# Editing a nanobody against a bacterial DUF1737 protein

The target is a bacterial DUF1737 domain-containing protein, or possibly one domain of it.

Target sequence: MTVATSTASPANTTQASAPPDGLPAYRLLTGPDDASFCRRVSDALALGYRLYGSPAATFNGQTVIVAQAIVWPGVVD

Starting nanobody, numbered sequentially rather than by an antibody scheme: DVQLQASGGGSVQAGGSLRLSCVASQNLYDDNPLGWYRQVPGSQRERVALIDDDIIRYAGSVEGRFTISRDNAKNSIYLQMNNLKPEDSAVYYCRALFSKPYWGQGTQVTVSS

Co-folded model of the target and the binder:
């Protein structure tokens, strides 16, 4: 059995140790309160980001702006 | 599946300008990270420009000469290339990050001295 000679990395190493394209490990996604914002958050989760904290909402004088913090796993421990 | 179609390449003399375009088959949003890369034969692709929301970054070799932009209403990404040099000759690829990274097929830029 050769499994013991494997230097295979843990799953979080195969799940890239840093965000793609030099993106920041912390992102605050912001946008309108609509389905497009939900899709953008969903896309970021699929890339490998995780939610950080609850969403927030504010009014900028014209429309509601929502925000969701996301973090790359293993960087913000 | 998302497709990216790059165009606008061609031949130009040094000092000239070209504008590359890339059209996505999916809606673009400001927080979709978008980029332009280039590759000469025998080398790895290098990032030329990145736009992510209101943050823009350029490779040092093109800063001040190239401008990345997007038009979300047209699902389009642009690279305005001014003051072109022979060293800028390469195949240029657009890249977009949605649920995973996607690449365009590339467009050839050739700058003659």

All structures and outcomes here are computed predictions, with no measured affinity behind them.

Trial 1. F98→G + K100→R ranks worse than the starting design, which remains the incumbent. Both CDR3 residues originally graze the target's helical L47, and F98 also brushes target D43. The variant has no reliable pose. Glycine removes a ring and loosens the backbone, which may unsettle the loop.

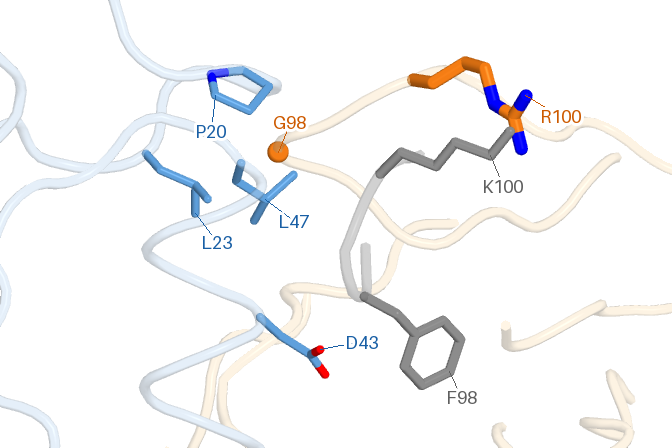
F98→G + K100→R laid onto the earlier pose, with old side chains gray, new ones orange and target P20, L23, D43 and L47 blue. Dashes in these pictures mark polar contacts in a single prediction; the text follows the consensus of the predictions, so the two can differ.

Trial 2. L34→M + S99→D ranks better and becomes the incumbent. CDR1 position 34 makes no lasting target contact either way. In CDR3, S99 only skims the helix, whereas D99 packs against target D43 and forms a backbone-to-backbone hydrogen bond with target L47. That closer fit may outweigh having two acids side by side, though M34 could contribute indirectly.

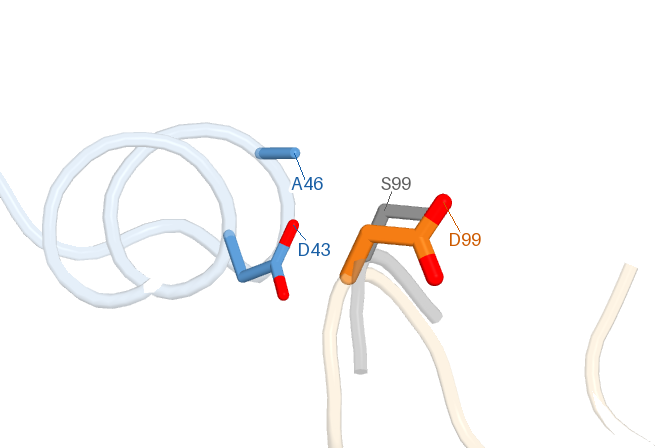
S99→D beside target D43 and A46.

Trial 3. L50→F + F98→W outperforms the incumbent in silico, and both edits carry forward. In CDR2, position 50 extends its light touch from target D21 to L23, while position 98 now also grazes target R39. Larger rings may fill space at the margins, but such faint contacts explain little.

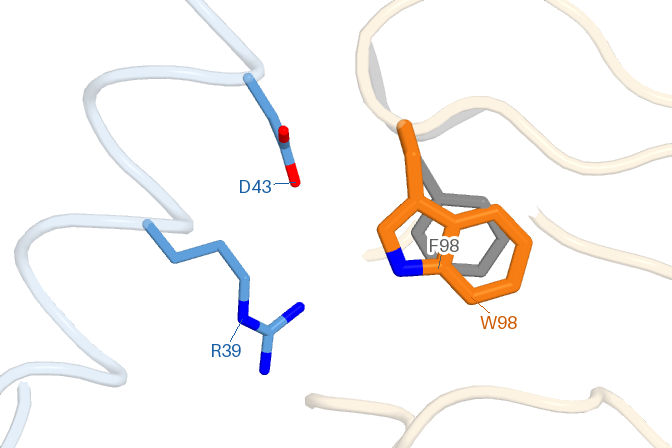
F98→W near target R39 and D43.

Trial 4. Y29→W + F50→L ranks far worse and is dropped. In CDR1, Y29 rests on target R40, and W29 rests on both R40 and S36. The restored leucine packs on target L23, and hydrogen bonds to the target's loop appear elsewhere. The contacts do not explain the loss, and a richer interface evidently need not rank higher.

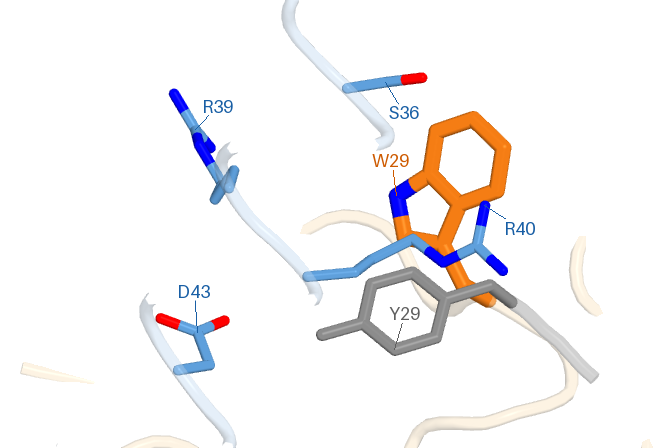
Y29→W with target S36, R39, R40 and D43.

Trial 5. N32→D + W98→F is expected to help, and the pair joins the incumbent. N32 has no stable partner, but D32 forms a salt bridge with target R39, despite lying near target D43. Its CDR1 neighbours engage too: N27 makes a backbone hydrogen bond to R39, Y29 packs on it, and D31 packs on target R40. With position 98 keeping the same light contacts, the new charge pair is the likelier cause.

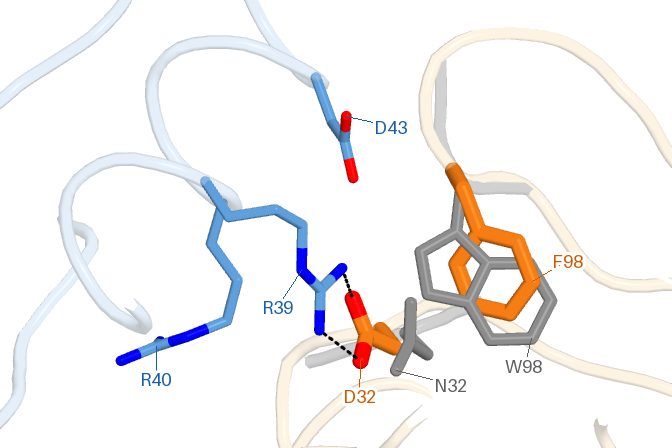
N32→D + W98→F facing target R39, R40 and D43.

Trial 6. D31→S + I55→V makes binding far less likely, by the model, so the incumbent stays. Binder D31 forms a salt bridge with target R40, packs on target L29 and R40, and makes a backbone hydrogen bond to target R27. Serine keeps only packing and a hydrogen bond with R40. In CDR2, valine loses isoleucine's slight touch on target P24. The missing charge probably matters more.

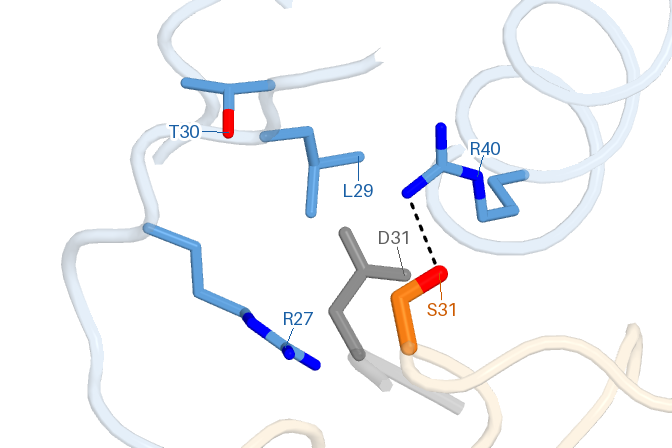
D31→S among target R27, L29, T30 and R40.

Trial 7. F50→S + R95→E underperforms badly in silico and is discarded. In the incumbent, F50 packs on target L23, and R95 in CDR3 forms a salt bridge with target D21. No trustworthy pose emerges for the variant. Glutamate would face a like charge, and serine offers L23 little hydrophobic surface, so either could be responsible.

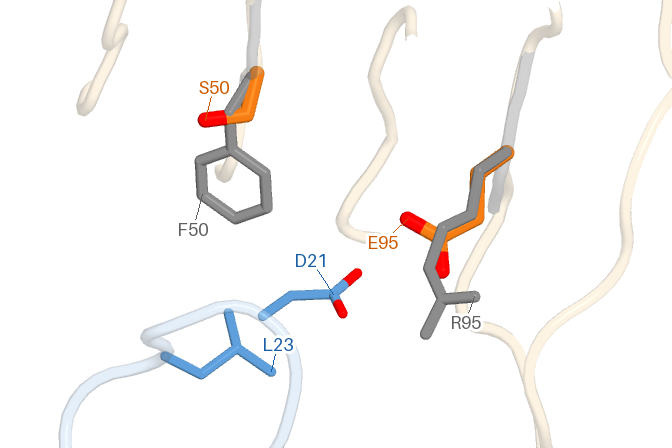
F50→S + R95→E laid onto the earlier pose, near target D21 and L23.

Trial 8. With D31→L + D52→Y, the design ranks far worse, and the incumbent holds. Binder D31 pairs with target R40, while D52 in CDR2 pairs with target R27 and packs on L23. Neither replacement can balance an arginine's charge, which may be why the model finds no convincing pose.

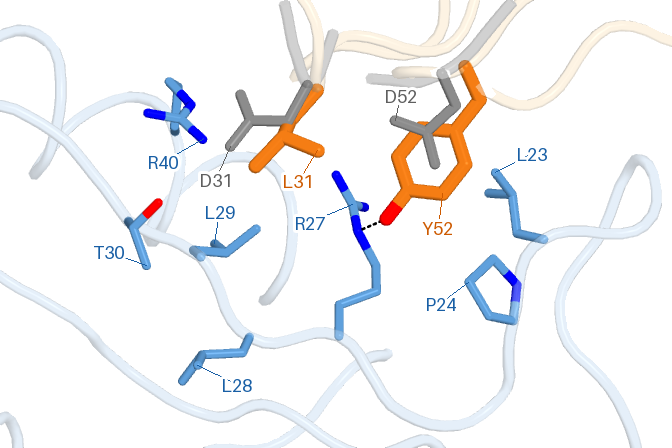
D31→L + D52→Y with target L23, R27, L29 and R40.

Trial 9. F50→D + R57→G is expected to hurt severely and is not kept. The pose becomes uncertain. Aspartate would replace a ring lying on target L23 with a negative charge near target D21, plausibly a poor match for both. CDR2's R57 has no persistent contact in the incumbent, though glycine could disturb the local structure.

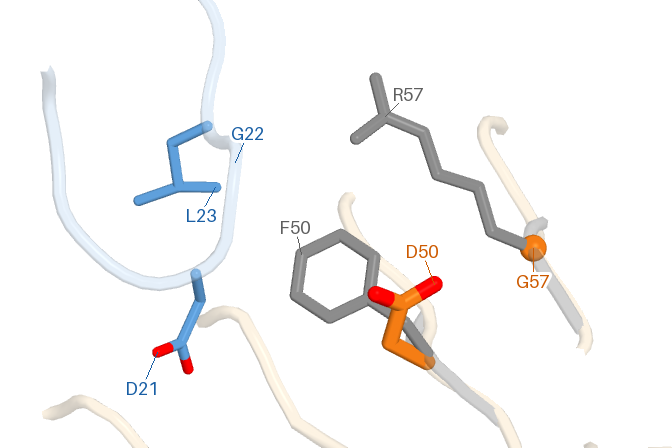
F50→D + R57→G laid onto the earlier pose, by target D21, G22 and L23.

Trial 10. D31→R + F98→Y ranks far below the incumbent and is dropped. The model cannot place the variant with confidence. Arginine at 31 would bring a positive charge to target R40, where aspartate forms a salt bridge. That looks more disruptive than adding a hydroxyl to the lightly engaged F98.

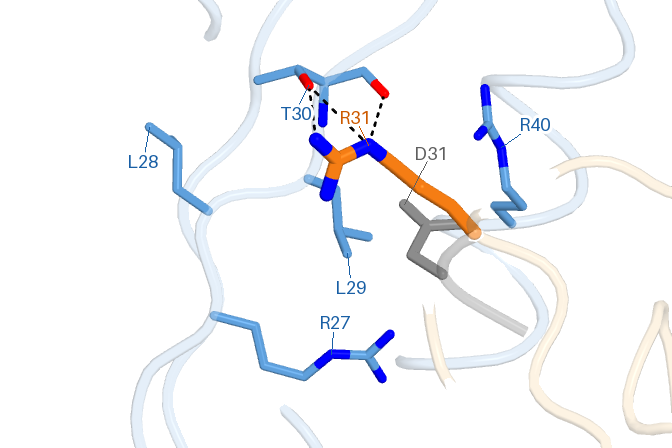
D31→R near target R27, L29, T30 and R40.

Trial 11. F50→L + I55→M is more likely to bind, by the model, and takes over as incumbent. L50 packs on target D21 as well as L23, and the longer, flexible M55 settles on target P24, which isoleucine only grazes. Binder D31 adds a hydrogen bond to the backbone of target T30, and binder P33 packs on target R27. Aliphatic side chains seem to suit this loop. F50→L also features in trial 4, which casts suspicion on W29 there, although the backgrounds differ.

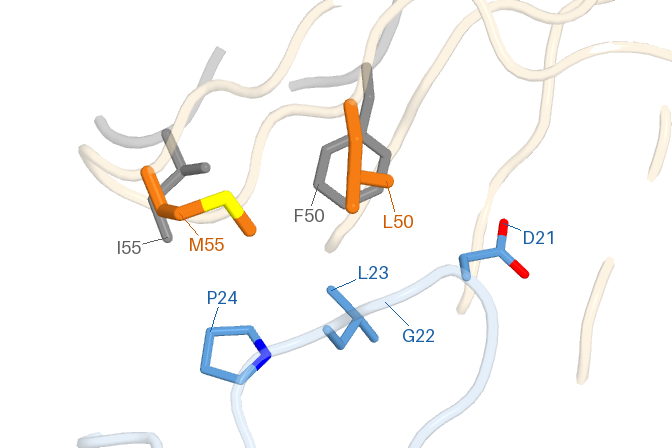
F50→L + I55→M along target D21, G22, L23 and P24.

Trial 12. D31→E + F98→V ranks far worse, leaving the incumbent in place. No dependable pose is found. Glutamate keeps the charge, but its extra carbon may spoil the fit of D31 among target R27, L29, T30 and R40. Valine also removes the ring that brushes the target's helix, so the cause is unresolved.

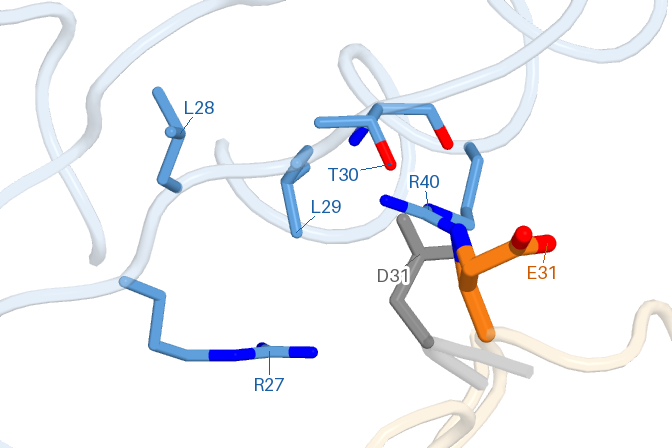
D31→E amid target R27, L29, T30 and R40.

Trial 13. Q26→E + F98→H underperforms by a wide margin in silico and is set aside. Q26 in CDR1 and F98 both lightly touch target R39 and D43, and the variant lacks a credible pose. Those contacts say little about why. Glutamate might be repelled by D43, or histidine may be too polar to replace phenylalanine.

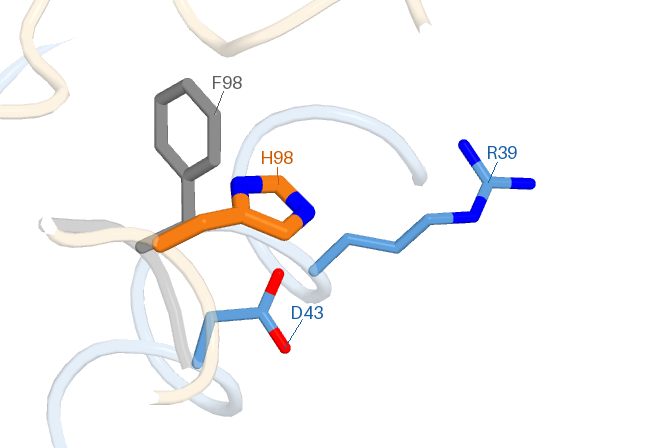
F98→H near target R39 and D43.

Trial 14. D53→S + D99→A is expected to hurt considerably, so the incumbent stands. In CDR2, serine gives up a faint contact with target L28. A99 loses both the packing on target D43 and the backbone hydrogen bond with target L47. CDR1 contacts rearrange, and binder F98 now meets target R27, suggesting a shifted pose. Removing the like-charge pairing brings no net benefit here.

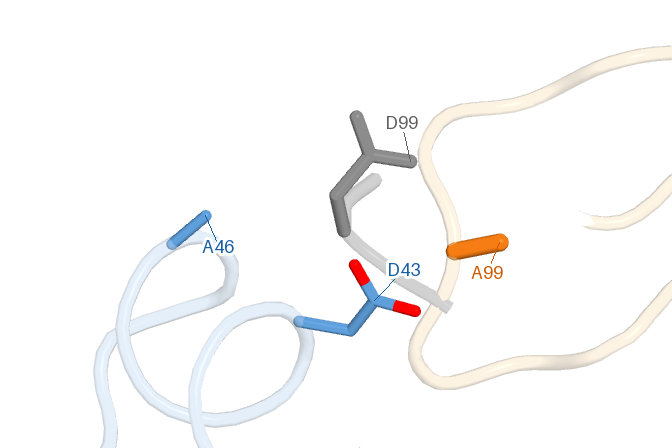
D99→A beside target D43 and A46.

Trial 15. For D31→E + K100→F, binding is far less likely, by the model, and neither edit is kept. The pose is again unreliable. K100 only skims target L47, whereas D31 bridges the target's strand and helix. A second setback with glutamate suggests that length matters at 31 as well as charge, though the edit is never tested alone.

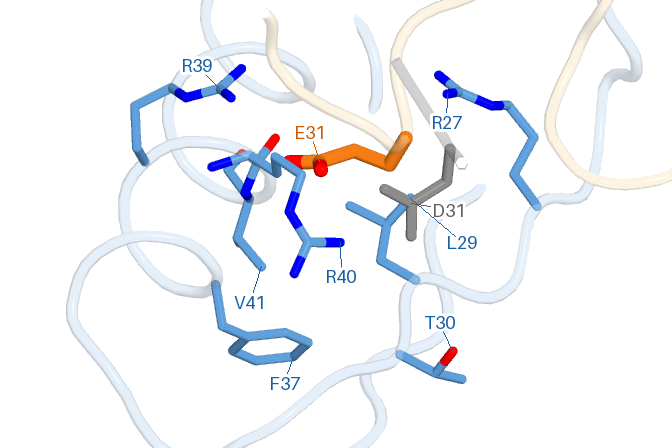
D31→E laid onto the earlier pose, with target R27, L29, T30 and R40 among the surrounding residues.

Trial 16. Y29→V + D99→L ranks far worse and is discarded. Binder Y29 hydrogen-bonds to target S36 and packs on S36 and R40, and valine has neither its hydroxyl nor its reach. Leucine puts a greasy side chain where D99 meets target D43. Both ends of the helix contact change, perhaps explaining why no firm pose appears.

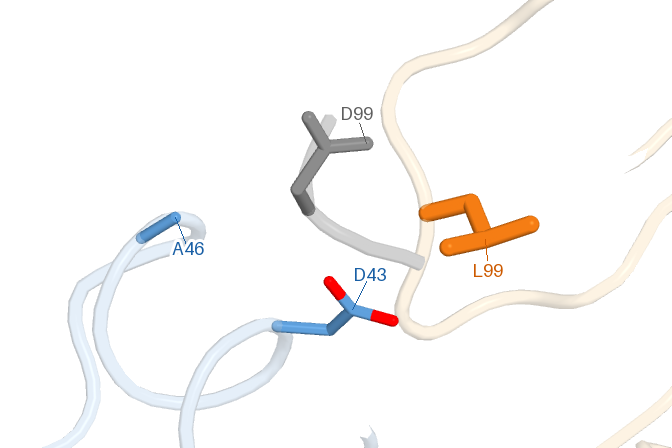
D99→L beside target D43 and A46.

Trial 17. F98→G + D99→S falls far short of the incumbent in silico and is dropped. G98 still grazes the helix. S99 packs on target D43 but lacks the backbone hydrogen bond with target L47, and CDR1 rearranges much as in trial 14. Aspartate may help by holding CDR3 in a shape suited to that bond.

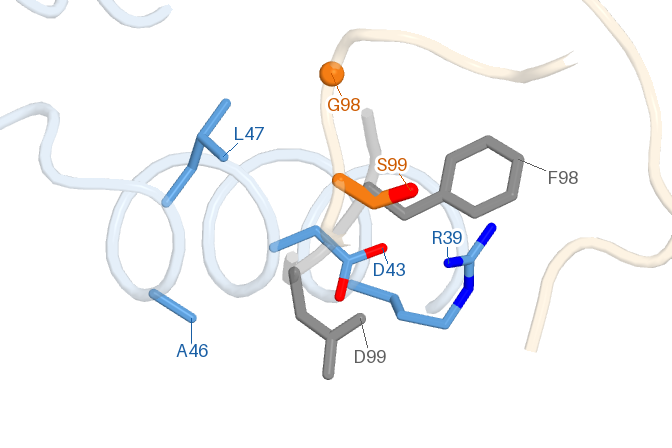
F98→G + D99→S along target R39, D43, A46 and L47.

Trial 18. D32→S + K100→R ranks far worse, and the incumbent is unchanged. Serine loses the salt bridge with target R39 and the packing on R40, and binder N27 loses its hydrogen bond to R39. Position 100 brushes target L47 as before. This mirrors trial 5 and points to the acid at 32 as the important difference.

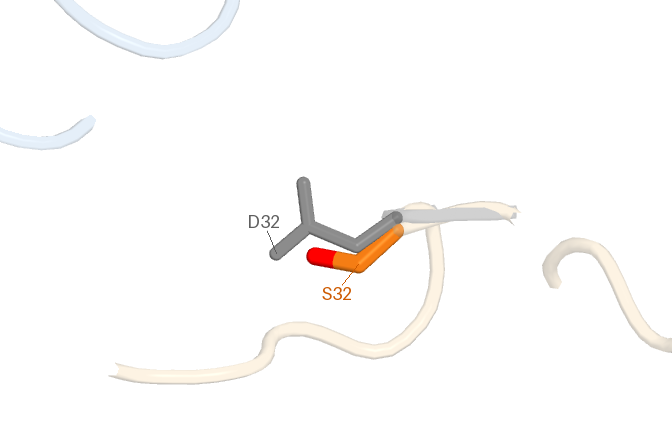
D32→S with the old binder laid onto the new pose, where no target residue is close enough to be drawn.

The best design overall comes from trial 11. It carries N32→D + L34→M + I55→M + S99→D, with positions 50 and 98 back at their starting residues. It ranks far better than the start, and its predicted interface is confident.

Final sequence: DVQLQASGGGSVQAGGSLRLSCVASQNLYDDDPMGWYRQVPGSQRERVALIDDDMIRYAGSVEGRFTISRDNAKNSIYLQMNNLKPEDSAVYYCRALFDKPYWGQGTQVTVSS

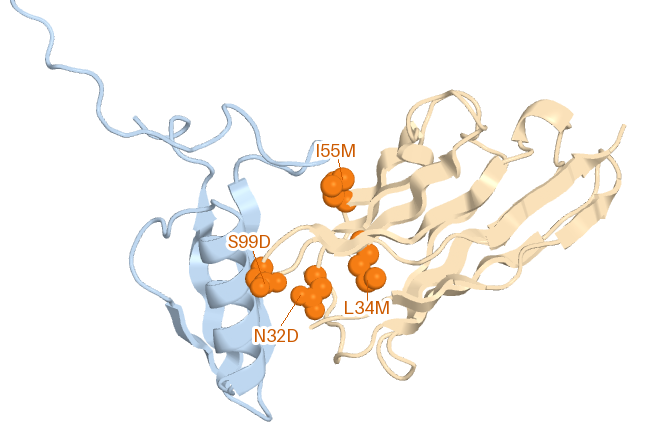
The final complex, with the target pale blue, the binder pale orange and side chains that differ from the start as orange spheres.

So what does this target want? The predictions favor short acids facing its arginines: binder D31 for R40, D32 for R39 and D52 for R27. They favor tyrosine at binder position 29, against target S36 and R40. Further along the helix, they favor binder D99, whose backbone bonds to target L47 despite the nearby D43.

At the target's loop, the favored arrangement surrounds D21 with binder R95 and the framework hydrogen-bond donors Y37 and R47. Hydrophobic binder residues P33, L50, M55 and L97 cover the stretch from target P20 to P24. Binder position 98 makes little contact, yet only designs with phenylalanine or tryptophan there advance.

The predictions argue against replacing D31, even with glutamate, removing the acids at 32, 52 or 99, reversing the charge at 95, or making 50 small and polar. Every trial pairs its edits, so these preferences are inferences, best supported where the same pattern recurs.